# Mutations in a minibinder against a Bacteroidota mannanase

The target is mannan endo-1,4-beta-mannosidase from Bacteroidota.

Target sequence: MKITEKARFSLIVCCMVAQAAVADLTPQTAALLNALKTISGKHILLGHQDATAYGVDWSAEPGKSDVKSTTGSYPAVYGWDVGHLEIGKSSNLDNVSFDSMRTRMIEAYERGGINTVSWHSTNPVNGSSAWDTTRYSVSEILPGGKHHDTLNDYLRRLAVFFSSLKTADGTPVPIIFRPFHEHTGSWFWWGAAFCTPQEYIALWQYTADYLRNESGLKNLLMAYSSSTIVTEANYLERYPGDDYVDIVGFDDYCMGNELSYKDRMVSSLRILTKIAADRNKVPAITETGYEQIPNPKWFTQVLYPTIKEYPIAWVLLWRNAINRPNHYYVPYPTHPAAEDFREFYRLQTILFEDGLTSLHIYQPTKP

Starting binder sequence: MFTKEEQKKILKEAEEYYAEFLEKTKGKSDEDAFYARRELKNRIYDLIFALANDNSPDRFEEAYKAFLEFVKKIQPFLR

The two are predicted to dock like this:
Amino acid sequence: MKITEKARFSLIVCCMVAQAAVADLTPQTAALLNALKTISGKHILLGHQDATAYGVDWSAEPGKSDVKSTTGSYPAVYGWDVGHLEIGKSSNLDNVSFDSMRTRMIEAYERGGINTVSWHSTNPVNGSSAWDTTRYSVSEILPGGKHHDTLNDYLRRLAVFFSSLKTADGTPVPIIFRPFHEHTGSWFWWGAAFCTPQEYIALWQYTADYLRNESGLKNLLMAYSSSTIVTEANYLERYPGDDYVDIVGFDDYCMGNELSYKDRMVSSLRILTKIAADRNKVPAITETGYEQIPNPKWFTQVLYPTIKEYPIAWVLLWRNAINRPNHYYVPYPTHPAAEDFREFYRLQTILFEDGLTSLHIYQPTKP
Amino acid sequence: MFTKEEQKKILKEAEEYYAEFLEKTKGKSDEDAFYARRELKNRIYDLIFALANDNSPDRFEEAYKAFLEFVKKIQPFLR
Repeated sequence: MKITEKARFSLIVCCMVAQAAVADLTPQTAALLNALKTISGKHILLGHQDATAYGVDWSAEPGKSDVKSTTGSYPAVYGWDVGHLEIGKSSNLDNVSFDSMRTRMIEAYERGGINTVSWHSTNPVNGSSAWDTTRYSVSEILPGGKHHDTLNDYLRRLAVFFSSLKTADGTPVPIIFRPFHEHTGSWFWWGAAFCTPQEYIALWQYTADYLRNESGLKNLLMAYSSSTIVTEANYLERYPGDDYVDIVGFDDYCMGNELSYKDRMVSSLRILTKIAADRNKVPAITETGYEQIPNPKWFTQVLYPTIKEYPIAWVLLWRNAINRPNHYYVPYPTHPAAEDFREFYRLQTILFEDGLTSLHIYQPTKP
Repeated sequence: MFTKEEQKKILKEAEEYYAEFLEKTKGKSDEDAFYARRELKNRIYDLIFALANDNSPDRFEEAYKAFLEFVKKIQPFLR
């Protein structure tokens, strides 16, 4: 092999990687990032998935939220999912219309709340769900793969939606985008068992570059989140680089054994917060909960004691499904855990939306 | 009660079982397959932390029992 061809190939690869720099942020998005760094270590924001879209036994009621109905305040962080947006559907995988989602995301921002967006993407190789673990899906959608055009179509539709998130005066709404999450568990097509570290990193970097640089979006923060964190080396193996990540996180759930949950959470939190400090990133628990909340004291006796010592910015509880009667993670007003959740809301460390708004997180800080 | 060597062997076998489960369920796209994969992996995480963070064989033995019970529960995905 000629030395000149090898050197030229190395330069081309380096240039492509170097083009992956973080784009300039809107003032509101930059203010949000700074506020999250300041909040970490002082408060923990409470988040809820699909908080205003539906809840236990209700759907599409303007202004309603099980969090607000139970505590008097909306959550500080609003989770949304854009699965099925990439294939041109009018509603996401959980039947939330994207027109309604846009309206509610803007309303949340205007109240002072924070929006985060996950993406349970359709499998781009065969059109099946995120849970279809057909091998080689990641390699086939990277540049040069036979399904790369499908990835571009997916990202184009995401970019159109994200660019449409503007207040009436044209202010872009800041979004924390969390693609390809829980990859270390291998239960999604982008999982660690189904692609190399280099392929996952390339997919992440391509996605970030497409949205920020190709599409010119300046209202996005990127969240890298895994499942349970075993070691720092394992978490960093697929880490796409400091220029591509603003938030580091993980997802984990209580599934019956509260001591085992605490052990996994403490191990993950210790590693996560060290990584965040070392790299100047915002740490968060990007998903957690205890389905049906069978312990009526779970929030104050399990969740809070587990997380209170760690300088994370938020903890997000999963959704309260409308059409799955046992699939909820936040109490409704008459639930046996409702009073415990009200006690959790009253903890000084924990902020819901009403506590967050007093911090004016979208205003630039004075030097 | 399991020795440390026995615990390491059990953990390796559990991890191999998960890899086989992923292979045998590839292409299954329903949410039940997702929950089976996630819970199975979480039982393995419990074994990992019992081995690393606990000097008591009782904690590892309890996690292994829960793992085996869950393996029985998910047999329909292998038929």

All structures and binding outcomes described here are computed predictions, not measurements.

## Lys41Thr and Arg59Gln

With Lys41Thr and Arg59Gln, predicted binding is reduced relative to the starting design, which remains the running best. In binder helix 2, threonine still rests against target Trp187, as lysine did. In helix 3, glutamine exchanges arginine's salt bridge to target Asp263 for a hydrogen bond and packs against target Leu259. Binder Tyr18, Ser29 and Tyr45 also lose hydrogen bonds, which may outweigh the contacts gained elsewhere.

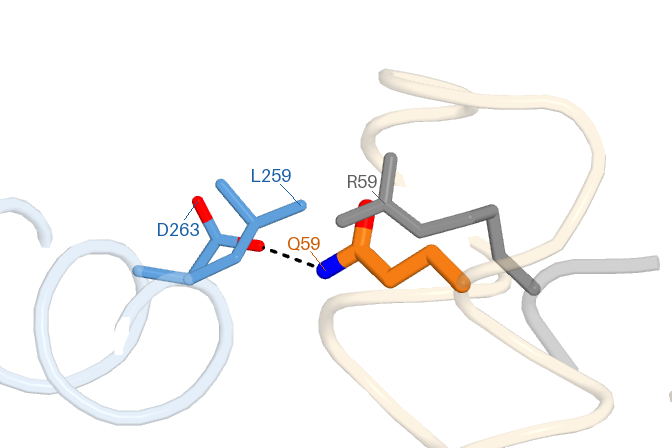
Arg59Gln beside target Leu259 and Asp263, with the old side chain gray, the new one orange and target residues blue. Throughout, dashed lines are the polar contacts of just the one model drawn; the discussion ignores those that don't recur across predictions.

## Tyr35Ile and Ile48Lys

The helix 2 pair Tyr35Ile and Ile48Lys is predicted to impair binding severely. Isoleucine cannot reproduce the tyrosine's hydrogen bond to target Arg324 and only grazes target Glu291. Lys48 gives up a marginal contact with target Val230 and finds no stable partner on the target for its charge. Binder Ser29 also loses its hydrogen bonds, and either mutation could be responsible.

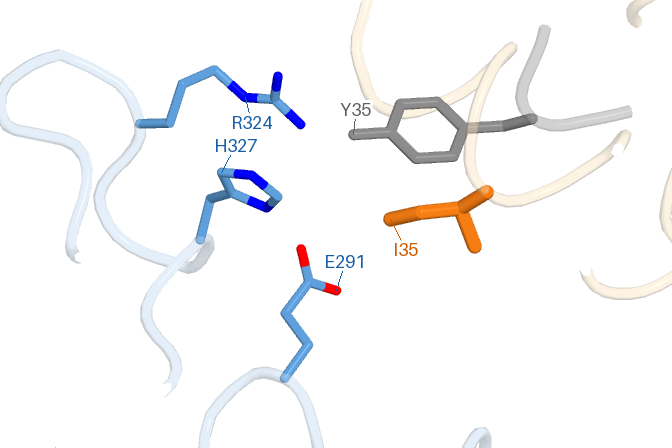
Tyr35Ile with target Glu291, Arg324 and His327.

## Asn42Gln, Asp46Tyr and Ile48Val

A variant carrying Asn42Gln, Asp46Tyr and Ile48Val is far less likely to bind, by the model. In the running best, binder Asn42 lies against target Met255 and binder Asp46 forms a salt bridge with target Arg264. Replacing that small acid with a bulky neutral ring is a plausible cause, but the variant cannot be placed reliably on the target, so its contacts are unknown.

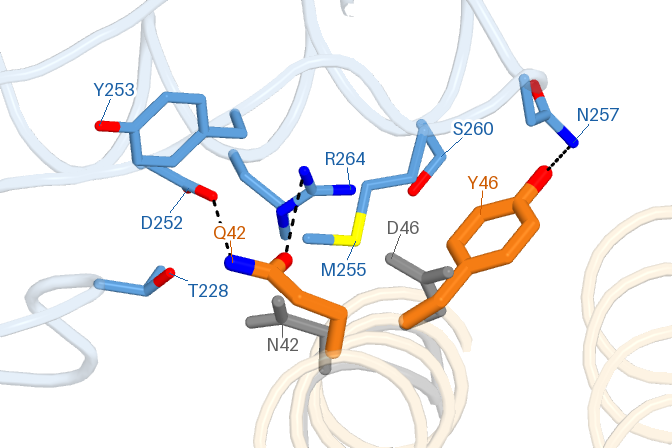
Asn42Gln and Asp46Tyr among target residues including Met255, Ser260 and Arg264.

## Ser29Gly, Tyr45Trp and Arg59Lys

Predicted binding is essentially unchanged by Ser29Gly, Tyr45Trp and Arg59Lys, and they are not carried forward. In the binder's loop, glycine keeps the backbone hydrogen bond to target Ser129 while losing serine's contacts with target Ser128 and Asp132. Trp45 gives up a hydrogen bond to target Ser227 but spreads its larger ring over target Gly185, Trp187, Ser227 and Thr228. Lys59 does not maintain the salt bridge to target Asp263. The broader aromatic packing may offset these polar losses.

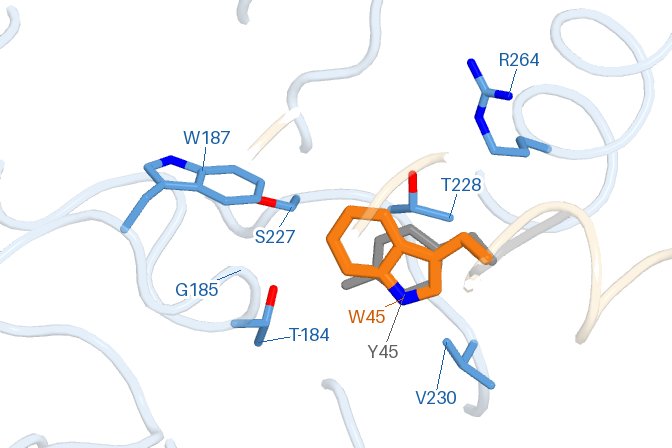
Tyr45Trp with nearby target residues, including Gly185, Trp187, Ser227 and Thr228.

## Leu22Asp and Arg37Ile

Together, Leu22Asp and Arg37Ile are predicted to diminish binding greatly. Leu22, in binder helix 1, ordinarily meets target Phe194, a nonpolar partner poorly suited to a carboxylate. Arg37, in helix 2, lies against target Trp187 and donates a hydrogen bond to the backbone of target Trp131, which an isoleucine side chain cannot do. Both losses are chemically plausible, although the model offers no dependable complex in which to examine them.

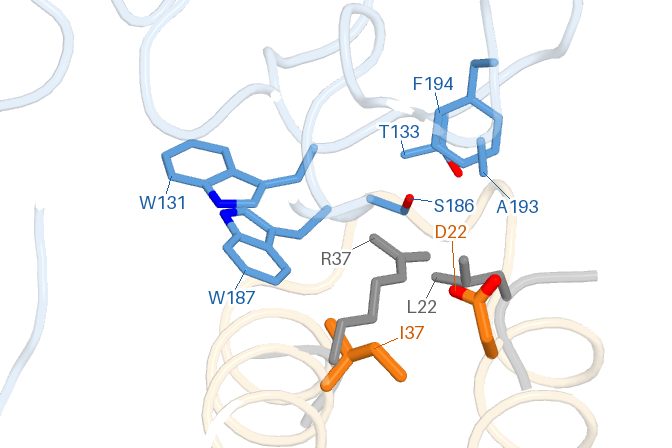
Arg37Ile and Leu22Asp near target Trp131, Trp187 and Phe194.

## Glu31Tyr and Arg37His

The combination of Glu31Tyr and Arg37His is far inferior by the score. Tyr31 leans on target Arg324, but lacks glutamate's salt bridge to it and the contact with target Trp131. His37 still meets target Trp187, yet appears too short to hydrogen-bond to the Trp131 backbone. Binder Tyr18 and Ser29 lose hydrogen bonds too, suggesting that ring packing does not make up for the polar interactions in this region.

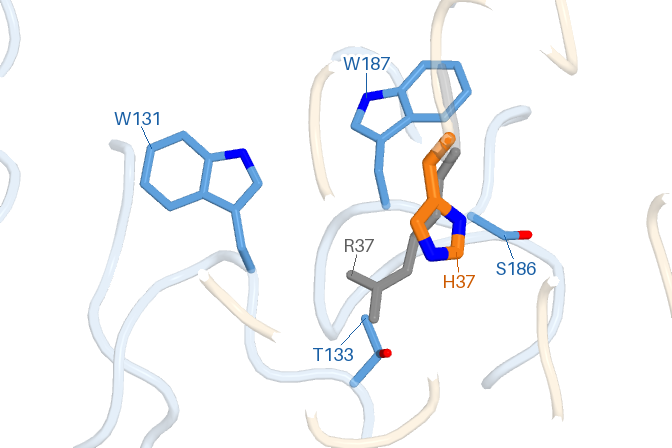
Arg37His with target Trp131, Thr133, Ser186 and Trp187.

## Tyr18Trp and Asp46Gln

Introducing Tyr18Trp and Asp46Gln sharply reduces predicted binding. Tryptophan lacks the hydroxyl through which Tyr18, in binder helix 1, bonds to the backbone of target Gly185. Glutamine remains polar but removes the charge that pairs binder Asp46 with target Arg264. The variant's placement is uncertain, so these explanations rest on the old contacts alone.

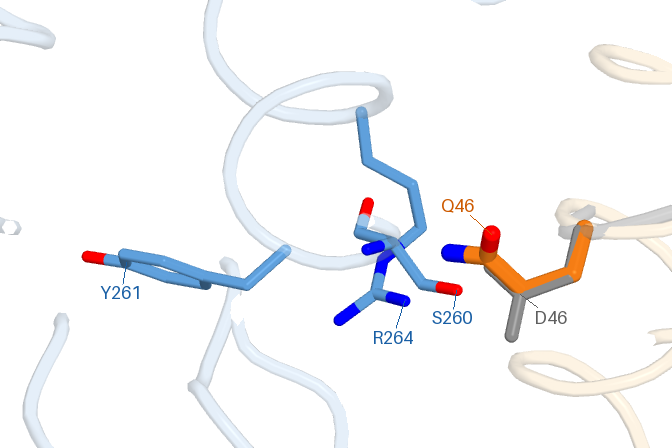
Asp46Gln near target Ser260, Tyr261 and Arg264, with the variant superimposed on the earlier design's pose.

## Tyr18Leu and Asp46Asn

Tyr18Leu with Asp46Asn leaves the design much less likely to bind, by the model. No trustworthy bound arrangement emerges. Asparagine nearly preserves aspartate's shape, which hints that the charge facing target Arg264 matters. However, leucine simultaneously removes the hydroxyl that reaches target Gly185, so the effect of charge is not isolated.

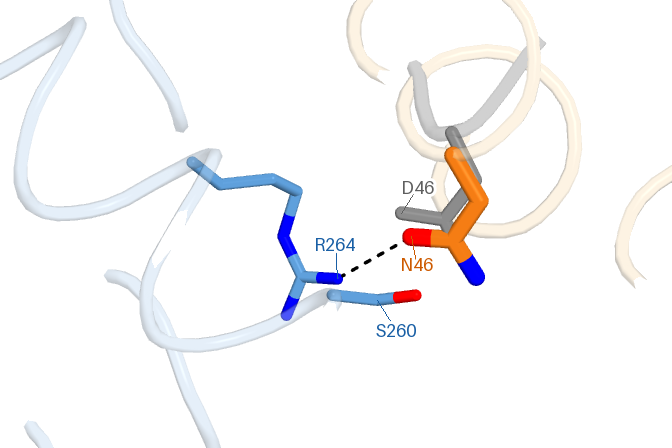
Asp46Asn beside target Ser260 and Arg264.

## Tyr18His, Glu31Leu and Phe34Asp

Predicted binding is greatly reduced by Tyr18His, Glu31Leu and Phe34Asp. In the running best, Phe34 of binder helix 2 nestles against target Trp131, Trp187 and Phe188, where burying an aspartate would probably be costly. The other mutations alter the hydrogen-bond partner of target Gly185 and remove the acid paired with target Arg324. The model does not settle on a binding geometry, and the three effects cannot be separated.

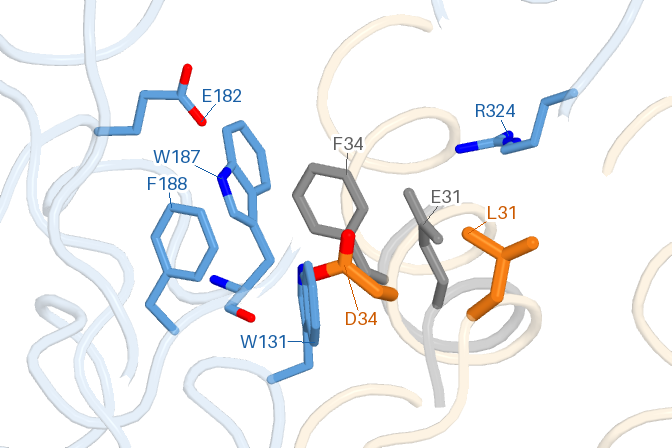
Glu31Leu and Phe34Asp, overlaid on the earlier design's pose, near target Trp131, Trp187, Phe188 and Arg324.

## Glu23Asp, Tyr45Phe and Arg59Tyr

The variant with Glu23Asp, Tyr45Phe and Arg59Tyr is inferior by the score. Shortening the helix 1 acid breaks its salt bridge with target Arg135. Phe45 stays against target Thr228 and Val230 and also meets Arg264, but has no hydroxyl for target Ser227. Tyr59 contacts target Leu259 and replaces the salt bridge to target Asp263 with a hydrogen bond. The added packing apparently fails to repay the polar losses.

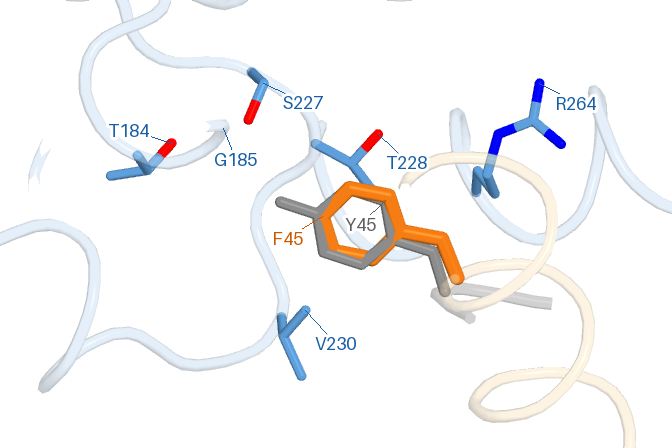
Tyr45Phe near target Ser227, Thr228, Val230 and Arg264.

## Glu23Trp and Ile48Val

Glu23Trp and Ile48Val are jointly predicted to impair binding heavily. Tryptophan forfeits the salt bridge to target Arg135 without establishing a lasting contact, while valine, like isoleucine, merely brushes target Val230. These modest changes in contact do not fully explain so large a decline.

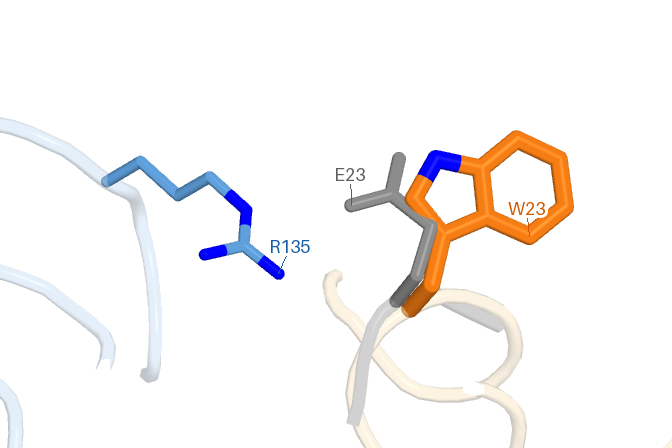
Glu23Trp and target Arg135.

## Ser29Met, Glu31Phe and Tyr35His

Combining Ser29Met, Glu31Phe and Tyr35His reduces predicted binding, so the starting design is still the running best. Met29 lies against target Trp131 and Asp132 but loses serine's hydrogen bonds. Target Arg324 is deprived of both its salt bridge to binder Glu31 and its hydrogen bond to binder Tyr35. Elsewhere, binder Arg37 loses its bond to the Trp131 backbone, and binder Arg43 approaches the like charge of target Arg264. Any of these changes may contribute.

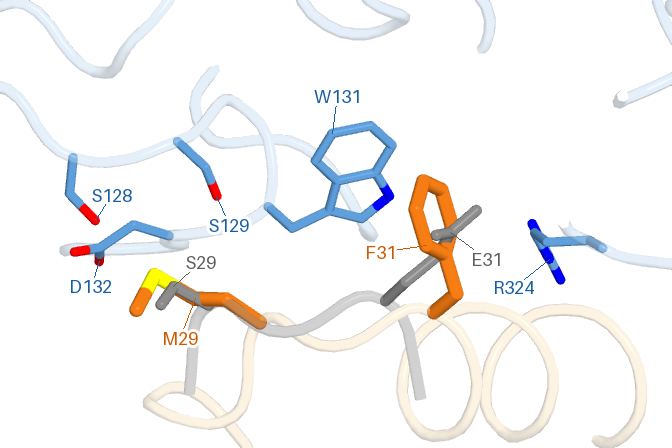
Ser29Met and Glu31Phe with target Ser128, Ser129, Trp131, Asp132 and Arg324.

## Phe34Met and Ala63Leu

With Phe34Met and Ala63Leu, predicted binding is improved, and this variant becomes the running best. Methionine retains phenylalanine's contacts with target Trp131, Trp187 and Phe188, and its flexible nonpolar chain may fit those rings more comfortably. In helix 3, Leu63 just reaches target Asn257 and Ser260, where alanine made no consistent contact.

Binder Asp32 gains a salt bridge to target Arg324, and binder Asp46 a hydrogen bond to target Ser260, although hydrogen bonds to target Ser128 and Ser227 lapse. The benefit could come from either mutation or from this wider adjustment.

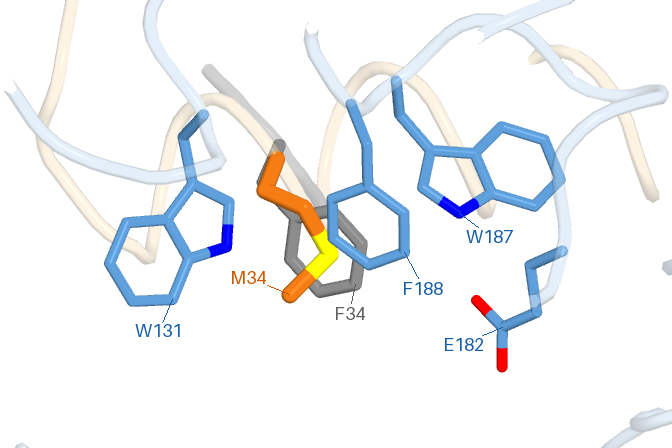
Phe34Met among target Trp131, Glu182, Trp187 and Phe188.

## Glu23Met, Phe49Ile and Arg59Tyr

Adding Glu23Met, Phe49Ile and Arg59Tyr is predicted to boost binding, and all three enter the running best. Glu23 has already lost its steady contact with target Arg135 in the parent design, so methionine, which skims that residue, probably sacrifices little. In helix 2, Ile49 keeps phenylalanine's contacts with target Val230, Arg264 and Ser267, trading Thr228 for Asp263.

Tyr59 remains against target Leu259 and bonds to the backbone of target Ser260, whereas the parent's arginine bonds to target Asn257. Binder Tyr45 also recovers its hydrogen bond to target Ser227. Because Arg59Tyr appears in an earlier, inferior variant too, its value may depend on the accompanying mutations.

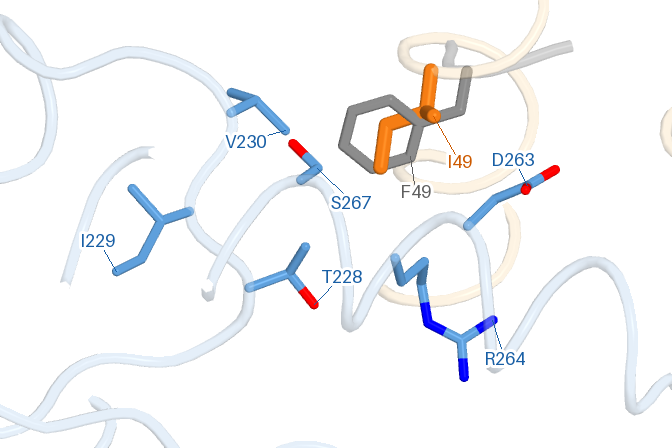
Phe49Ile near target Thr228, Val230, Asp263, Arg264 and Ser267.

## Arg37Lys, Asn42Ser and Ala66Leu

Against this running best, the variant with Arg37Lys, Asn42Ser and Ala66Leu is far inferior by the score. Lysine preserves the charge but lacks arginine's flat guanidinium group, which may be needed to lie against target Trp187 while bonding to the target's Trp131 backbone. Serine offers target Met255 less surface than asparagine, and Ala66 in helix 3 has no regular target contact to lose. Without a reliable model of the complex, the cause stays open.

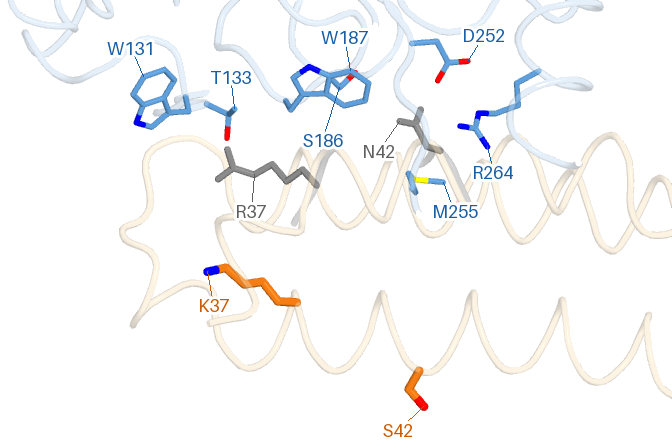
Asn42Ser and Arg37Lys, placed on the earlier design's pose, near target Trp131, Trp187 and Met255.

## Ser29Ala and Tyr45Asn

Ser29Ala and Tyr45Asn leave predicted binding about the same and are not retained. Alanine preserves the backbone hydrogen bond to target Ser129, loses the one to target Trp131 and touches target Asp132. The smaller Asn45 keeps contact with target Thr228 but not Ser227 or Val230. A new hydrogen bond from binder Asn42 to Thr228 may compensate.

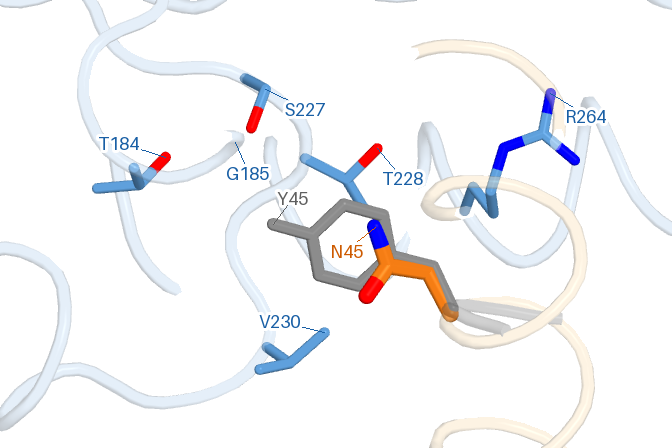
Tyr45Asn near target Ser227, Thr228 and Val230.

## What the predictions favor

The best design overall is superior to the start by the score and has a confidently predicted interface. It carries Glu23Met, Phe34Met, Phe49Ile, Arg59Tyr and Ala63Leu.

Final binder sequence: MFTKEEQKKILKEAEEYYAEFLMKTKGKSDEDAMYARRELKNRIYDLIIALANDNSPDYFEELYKAFLEFVKKIQPFLR

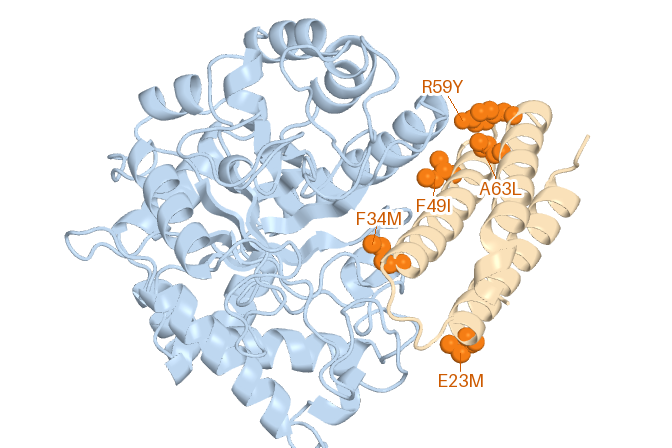
The final complex, with the target pale blue, the binder pale orange and side chains that differ from the start shown as orange spheres.

Since every variant combines mutations, the preferences of individual positions are inferences. Binder helix 2 carries most of the interface. Against the target's aromatic patch of Trp131, Trp187 and Phe188, the predictions favor a nonpolar residue at binder position 34, methionine in the best design, with arginine at 37. They also favor acids facing the target's arginines: binder Glu31 and Asp32 for Arg324, and binder Asp46 for Arg264.

Around this core, the favored binder keeps Tyr18 for its hydrogen bond, and Leu22, Tyr35 and Asn42 for packing. Its Ile49 and Tyr59 together cover the target helix running from Leu259 to Ser267. Binder positions 29 and 45 appear more tolerant, the former accepting small residues that preserve a backbone hydrogen bond and the latter accepting tryptophan or asparagine.

The predictions disfavor variants that put charge at the binder's nonpolar positions 22, 34 or 48, neutralize its acids at 31 or 46, or replace Tyr18 or Arg37, even with a chemically similar residue.